Biochemist: An exposed leucine sits on one strand of our target, a DUF4388 domain-containing protein from unclassified Diapherotrites. The binder is a 93-residue minibinder.

Target: MQLVEGRVVEQGMSLAEHDFSDRMIELIKTKFSGYVNLTIQGFDGLEEGTLIFREGKIIASGYEYLKYGISVNGNSAIAQTFNSAAAENGVFDIISFRPTDAELTIAVNPKIRLNVDVSAGDIKKLTKTKFNPAYARKVLSMVMKSSSHRGEIMKKLGLGEMG

Starting binder: MSFKEQRKELIDELQDLGPKAAAFGKDAVELWRVIAKALKIVRFKIGPKLEDAEDDDDLDEEEKEEIKELLKEAKKEVKEIKKKLKKLEKKAN

This is the structural model for those sequences.
């Protein structure tokens, strides 16, 4: 994911010391434009989630499973980001930029756009009280199955793959 | 060693350090800050500059120099992570 550079508002905010969802609600209520980047130790290695804000709405999200080099985008990414915000070990950064920089970020990474912008009232539905590794494992499994559908090469070689 | 290989090696080192940092819980907050800083350099500053290059020869001299400086910065942060981790491990023993 390519991010437009911005101004650091907060750096290294610990999940152990700060409520992630409360801070996101505050950003929405203040009409924030910028991004939040969350880094955690996930179920199998480092994981990193990004939320893009424009004028108090979360408009996009990307999520990466760094060990596997696999990304998910959009609605799956924001759901995984809030799941990971319940982890014991992690930090997040808040970087401000202009509303037009949010649009530029989406233009360069169109897959990260959410189907529907997220407002303060939606945060409660996304918020988790406990990190759920089964959710992350399920999402990663689905993406890895899609990636391993390059097993089309195996089908071309006559090995046949059963679904 | 190519820039892509150096970047991958740094990501692999950070992957090894993550679980070790997690073992210290809230005592490792500052360590997590440095891990996140190093990841930002490697993923968001170096990654995009390498996206369209097949190898280092596809980069001009200015691009190469920028990437070298970013790799040097990331390696410095990884060294700092290892130093902080050793201090935490000594206190636990």
């Amino acid at each position: 994911m390519q991010l437009v550079e911005g101004r650091v508002v907060e750096q290294g905010m610990s999940l152990a010391e700060h409520d992630f969802s409360d801070r996101m609600i505050e950003l929405i209520k203040t009409k924030f434009s910028g991004y939040v980047n969350l880094t955690i130790q996930g179920f199998d290695g480092l994981e990193e989630g990004t939320l893009i804000f424009r004028e108090g709405k979360i408009i996009a999200s990307g999520y990466e499973y760094l060990k596997y080099g696999i990304s998910v985008n959009g609605n799956s990414a924001i759901a995984q980001t809030f799941n990971s915000a319940a982890a014991e070990n992690g930090v997040f950064d808040i970087i401000s930029f202009r509303p037009t920089d949010a649009e530029l970020t989406i233009a360069v990474n169109p897959k990260i756009r959410l189907n529907v912008d997220v407002s303060a009232g939606d945060i409660k539905k996304l918020t988790k009280t406990k990190f759920n590794p089964a959710y992350a494992r399920k999402v990663l499994s689905m993406v890895m199955k899609s990636s391993s559908h390059r097993g089309e090469i195996m089908k071309k070689l006559g090995l046949g793959e059963m679904g | 060693m190519s820039f892509k290989e150096q970047r991958k090696e740094l990501i692999d080192e950070l992957q090894d350090l993550g679980p070790k940092a997690a073992a210290f819980g809230k005592d490792a907050v500052e360590l997590w800050r440095v891990i996140a800083k190093a990841l930002k350099i490697v993923r968001f500053k170096i990654g995009p500059k390498l996206e369209d290059a097949e190898d280092d020869d596809d980069l001009d001299e200015e691009e190469k120099e920028e990437i070298k400086e970013l790799l040097k910065e990331a390696k410095k942060e990884v060294k700092e992570i290892k130093k902080k981790l050793k201090k935490l491990e000594k206190k636990a023993n």

Structural biologist: That is the target's Leu46, which both of the binder's first two helices reach. Every structure and outcome here is computed, not measured.

Biochemist: What happens with Leu39 to Gln and Glu51 to Tyr, on helix 2?

Structural biologist: The pair is predicted to weaken binding. Polar Gln39 keeps the target's Leu66 but loses its Leu46, and Tyr51 gives up a faint contact with target Gln2. Either swap could be responsible.

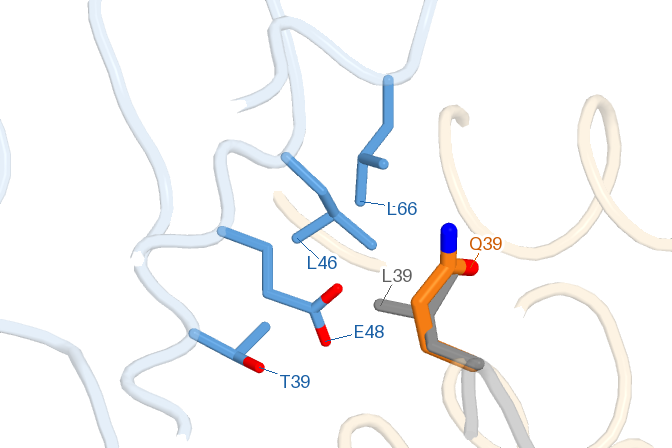
Leu39 to Gln near target Leu46 and Leu66, with the old side chain gray, the new one orange and target residues blue. The close-ups each come from a single predicted structure, whose polar contacts are dashed; the text follows the consensus of the predictions, so the two can differ.

Biochemist: Pro19 to His, on helix 1?

Structural biologist: Predicted binding is essentially unchanged. Proline rests against the target's Gln41, which histidine only grazes, so that ring contact seems dispensable.

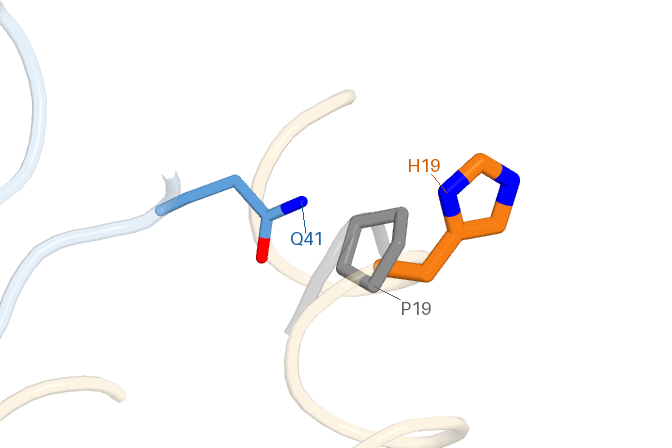
Pro19 to His beside target Gln41.

Biochemist: Val29 to Ile with Ile35 to Leu, on helix 2?

Structural biologist: Predicted binding holds level. Position 29 trades the target's Ser14 for its Glu17, and Leu35 sits more firmly against target Leu46. These modest hydrophobic changes bring no net gain.

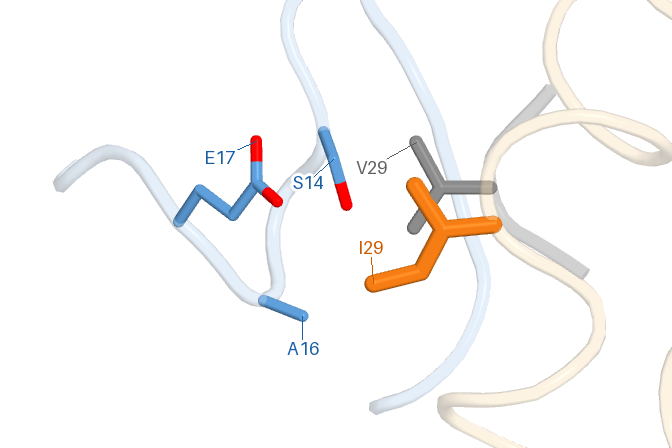
Val29 to Ile near target Ser14 and Glu17.

Biochemist: Further along that helix, Phe44 to Arg?

Structural biologist: This is a better predicted binder and becomes the parent. Phenylalanine lies against the target's Leu3 and Asn37. Arginine keeps Leu3 and adds a hydrogen bond to the target's Met1 backbone and a salt bridge to its Glu48, which may account for the gain here.

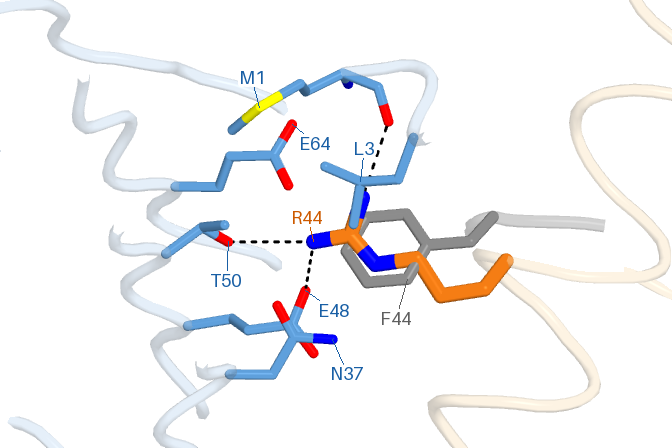
Phe44 to Arg among target Met1, Leu3, Asn37 and Glu48.

Biochemist: Ala36 to Val and Glu51 to Gln, also on helix 2?

Structural biologist: They make no real difference to predicted binding. Valine settles against the target's Thr39 and Val91, which alanine hardly reaches, while Gln51 loses a hydrogen bond to target Gln2. The effects might cancel, or both be small.

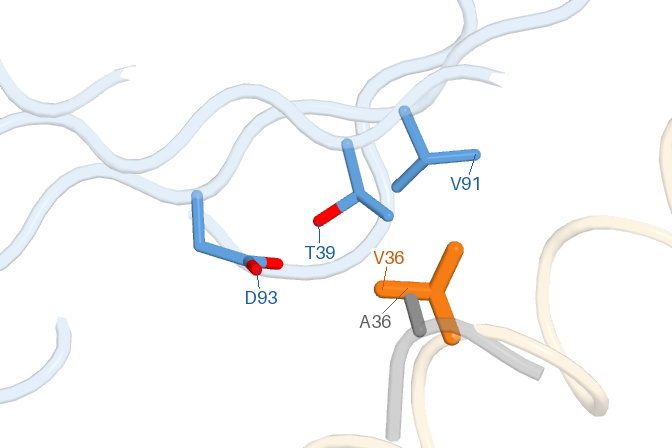
Ala36 to Val near target Thr39 and Val91.

Biochemist: Gly18 to Tyr, on helix 1?

Structural biologist: That is predicted to weaken binding greatly. Glycine only skims the target's Gln41 and Leu46. Tyrosine touches both and hydrogen-bonds to the target's Thr39 backbone, but binder Gln15 loses its bond to the Leu46 backbone, and binder Ala22 and Trp32 lose Gln41. The ring probably crowds out its neighbors.

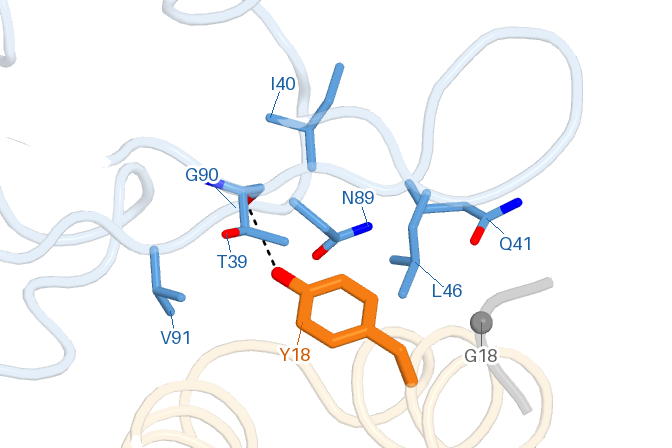
Gly18 to Tyr among target Thr39, Gln41 and Leu46.

Biochemist: On the same helix, Gln15 to Asn with Pro19 to Ala?

Structural biologist: Together they are predicted to strengthen binding, giving a new parent. The shorter Asn15 releases the target's Leu66 but keeps the hydrogen bond to its Leu46 backbone. Ala19 gains a backbone hydrogen bond to target Gln41, plausibly because alanine has the amide hydrogen that proline lacks. Neither swap is tested alone.

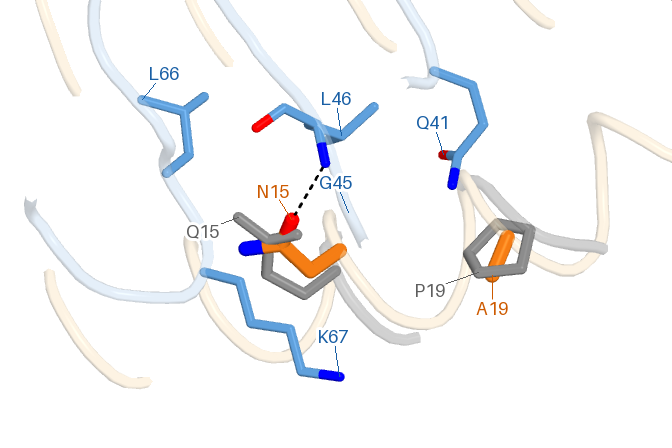
Gln15 to Asn and Pro19 to Ala, with target Gln41, Leu46, Leu66 and Lys67.

Biochemist: Gly18 to Phe, plus Arg33 to Gln on helix 2?

Structural biologist: The result is a far poorer predicted binder. Phe18 presses against the target's Ile40, Gln41 and Leu46, and binder Ala19 loses its new hydrogen bond. Gln33 still bonds to the target's Gly12 backbone but, being neutral, forfeits a salt bridge to its Glu17. Crowding at 18 would fit the tyrosine result, though the lost charge may also matter.

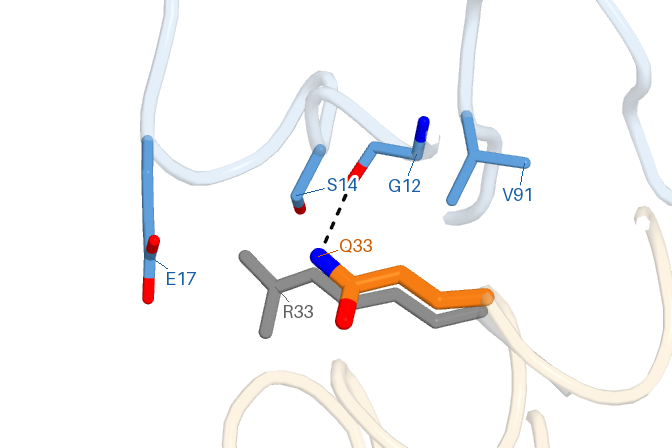
Arg33 to Gln near target Gly12 and Glu17.

Biochemist: Ala22 to His, on helix 1?

Structural biologist: Predicted binding stays about the same. Histidine keeps alanine's contact with the target's Gln41 and adds hydrogen bonds to its Asn89. Such bonds may merely replace ones to water.

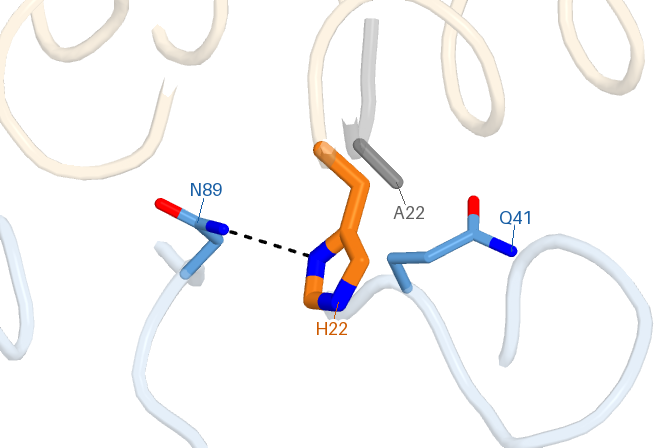
Ala22 to His beside target Gln41 and Asn89.

Biochemist: And Arg44 to Phe, restoring the original residue?

Structural biologist: It is predicted to strengthen binding, so this variant becomes the parent. The bonds to the target's Met1 and Glu48 go, and the ring again lies against its Leu3 and Asn37. Binder Leu39 and Arg43 gain contacts with target Glu48 and Glu64, respectively. The parent now carries Asn15 and Ala19, so context may matter, but the contacts don't explain the reversal.

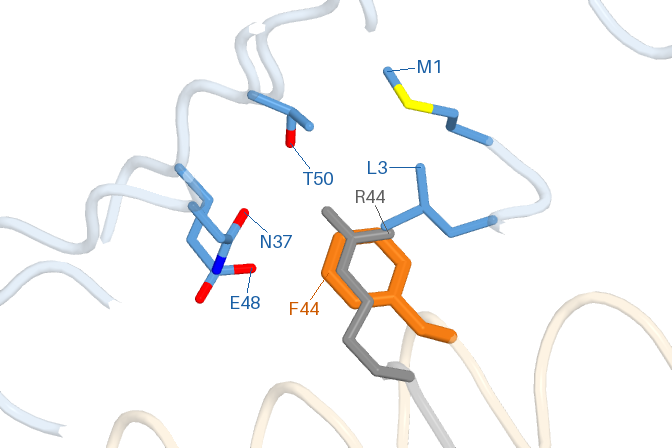
Arg44 to Phe among target Met1, Leu3, Asn37 and Glu48.

Biochemist: Trp32 to Ala with Arg43 to Lys, both on helix 2?

Structural biologist: Predicted binding weakens sharply. Tryptophan spans the target's Ile40, Gln41, Leu46, Asn89 and Val91, whereas alanine just brushes Val91. Lys43 retains the salt bridges to target Glu48 and Glu64 but loses target Leu66. The missing ring is the likelier cause, though it isn't isolated.

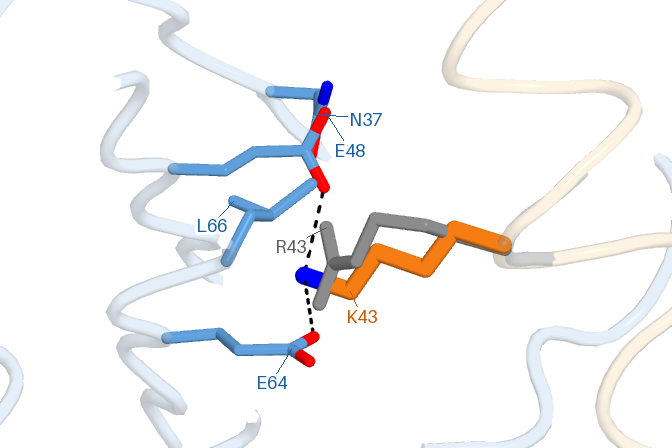
Arg43 to Lys near target Glu48, Glu64 and Leu66.

Biochemist: Leu39 to Lys and Pro48 to Lys, on that helix too?

Structural biologist: This is neither a better nor a poorer predicted binder. Lys39 leaves the target's Leu46 but hydrogen-bonds to its Asn37 and Thr39 and pairs with its Glu48, perhaps in compensation. Lys48 keeps only a trace of proline's contact with target Gln2.

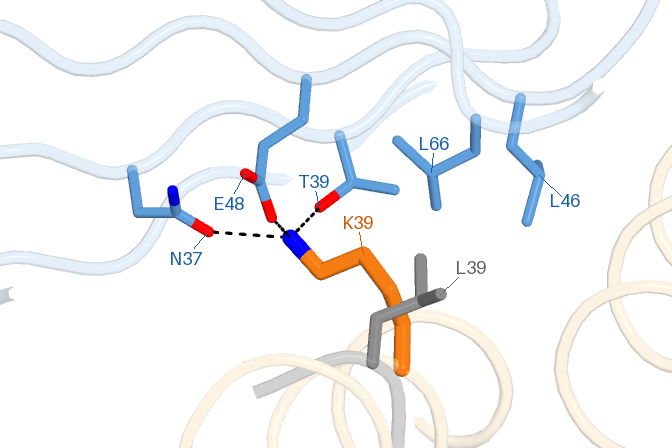
Leu39 to Lys among target Asn37, Thr39, Leu46 and Glu48.

Biochemist: Asn15 to Leu with Phe44 to Ser?

Structural biologist: That makes a much poorer predicted binder. Leu15 gains the target's Leu66 but cannot hydrogen-bond through its side chain to the Leu46 backbone. Little Ser44 loses target Leu3 and Asn37 and finds no lasting replacement. Both helices give something up, so the cause is uncertain.

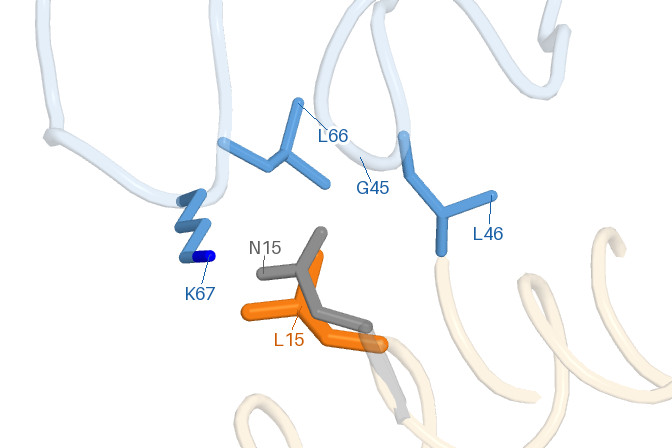
Asn15 to Leu near target Leu46, Leu66 and Lys67.

Biochemist: Asn15 to Val with Trp32 to Tyr?

Structural biologist: These are predicted to strengthen binding and are carried forward. Val15 also drops the hydrogen bond, so that bond appears optional, and it nestles against the target's Leu46, Leu66 and Lys67, a largely hydrophobic patch. Tyr32 releases target Ile40 and Leu46 but still covers Gln41, Asn89 and Val91. Neither swap can take the credit alone.

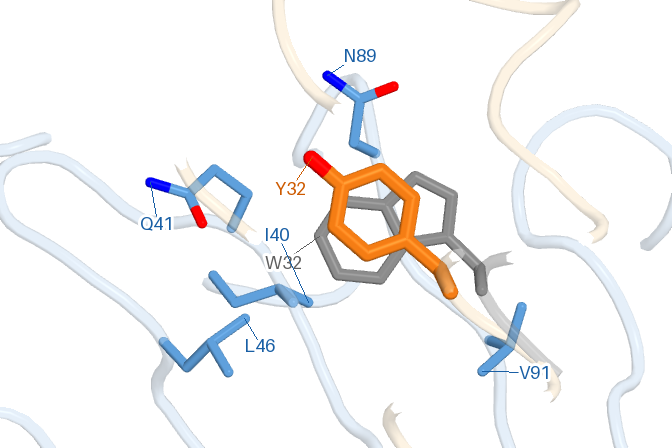
Trp32 to Tyr among target Gln41, Leu46, Asn89 and Val91.

Biochemist: Pro48 to Thr, on helix 2?

Structural biologist: Predicted binding is far weaker. Threonine loses proline's contact with the target's Gln2, and the binder shifts, pulling Val15 off target Leu46 and Leu66 and breaking Ala19's hydrogen bond. Lysine was tolerated here in an earlier pair, so proline isn't always required, and the local contact doesn't explain the shift.

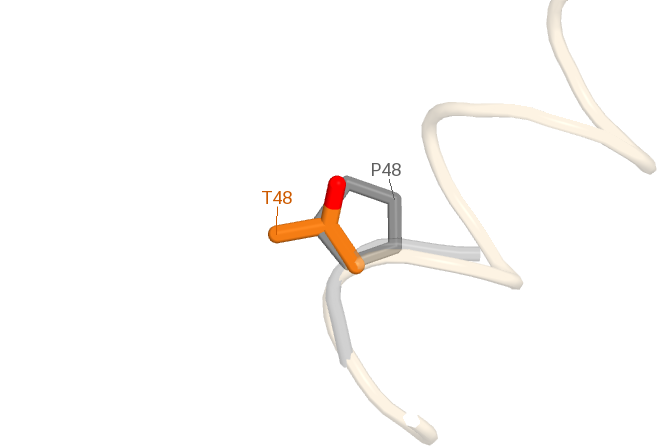
Pro48 to Thr, with the old binder laid onto the new pose and no target residue close enough to draw.

Biochemist: Which design comes out best overall?

Structural biologist: The parent with Val15, Ala19 and Tyr32, its only differences from the start. It is a far better predicted binder, with a confidently modelled interface.

Final binder: MSFKEQRKELIDELVDLGAKAAAFGKDAVELYRVIAKALKIVRFKIGPKLEDAEDDDDLDEEEKEEIKELLKEAKKEVKEIKKKLKKLEKKAN

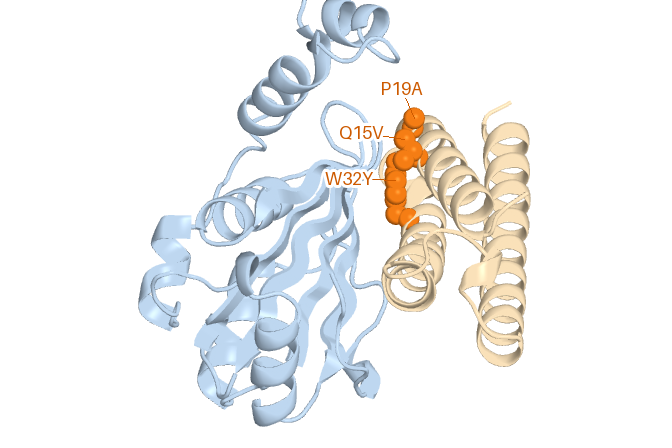
The final complex, with the target pale blue, the binder pale orange and side chains that differ from the start as orange spheres.

Biochemist: So what does this target want from a binder?

Structural biologist: The predictions favor a compact side chain at binder position 15, against the target's Leu46 and Leu66, and alanine at 19, whose backbone can bond to target Gln41. On helix 2, they favor an aromatic ring at 32, over target Asn89 and Val91, and a large side chain at 44, against target Leu3: phenylalanine in the final setting. The best design also keeps Leu39 against target Leu66, and pairs Arg33 with target Glu17, Lys40 with Asp93, and Arg43 with Glu48 and Glu64.

The predictions argue against a ring in place of binder Gly18 and against threonine at 48. Less certainly, since those swaps come in pairs, they disfavor small residues at 32 and 44. Extra contacts help little if they displace the ones already there.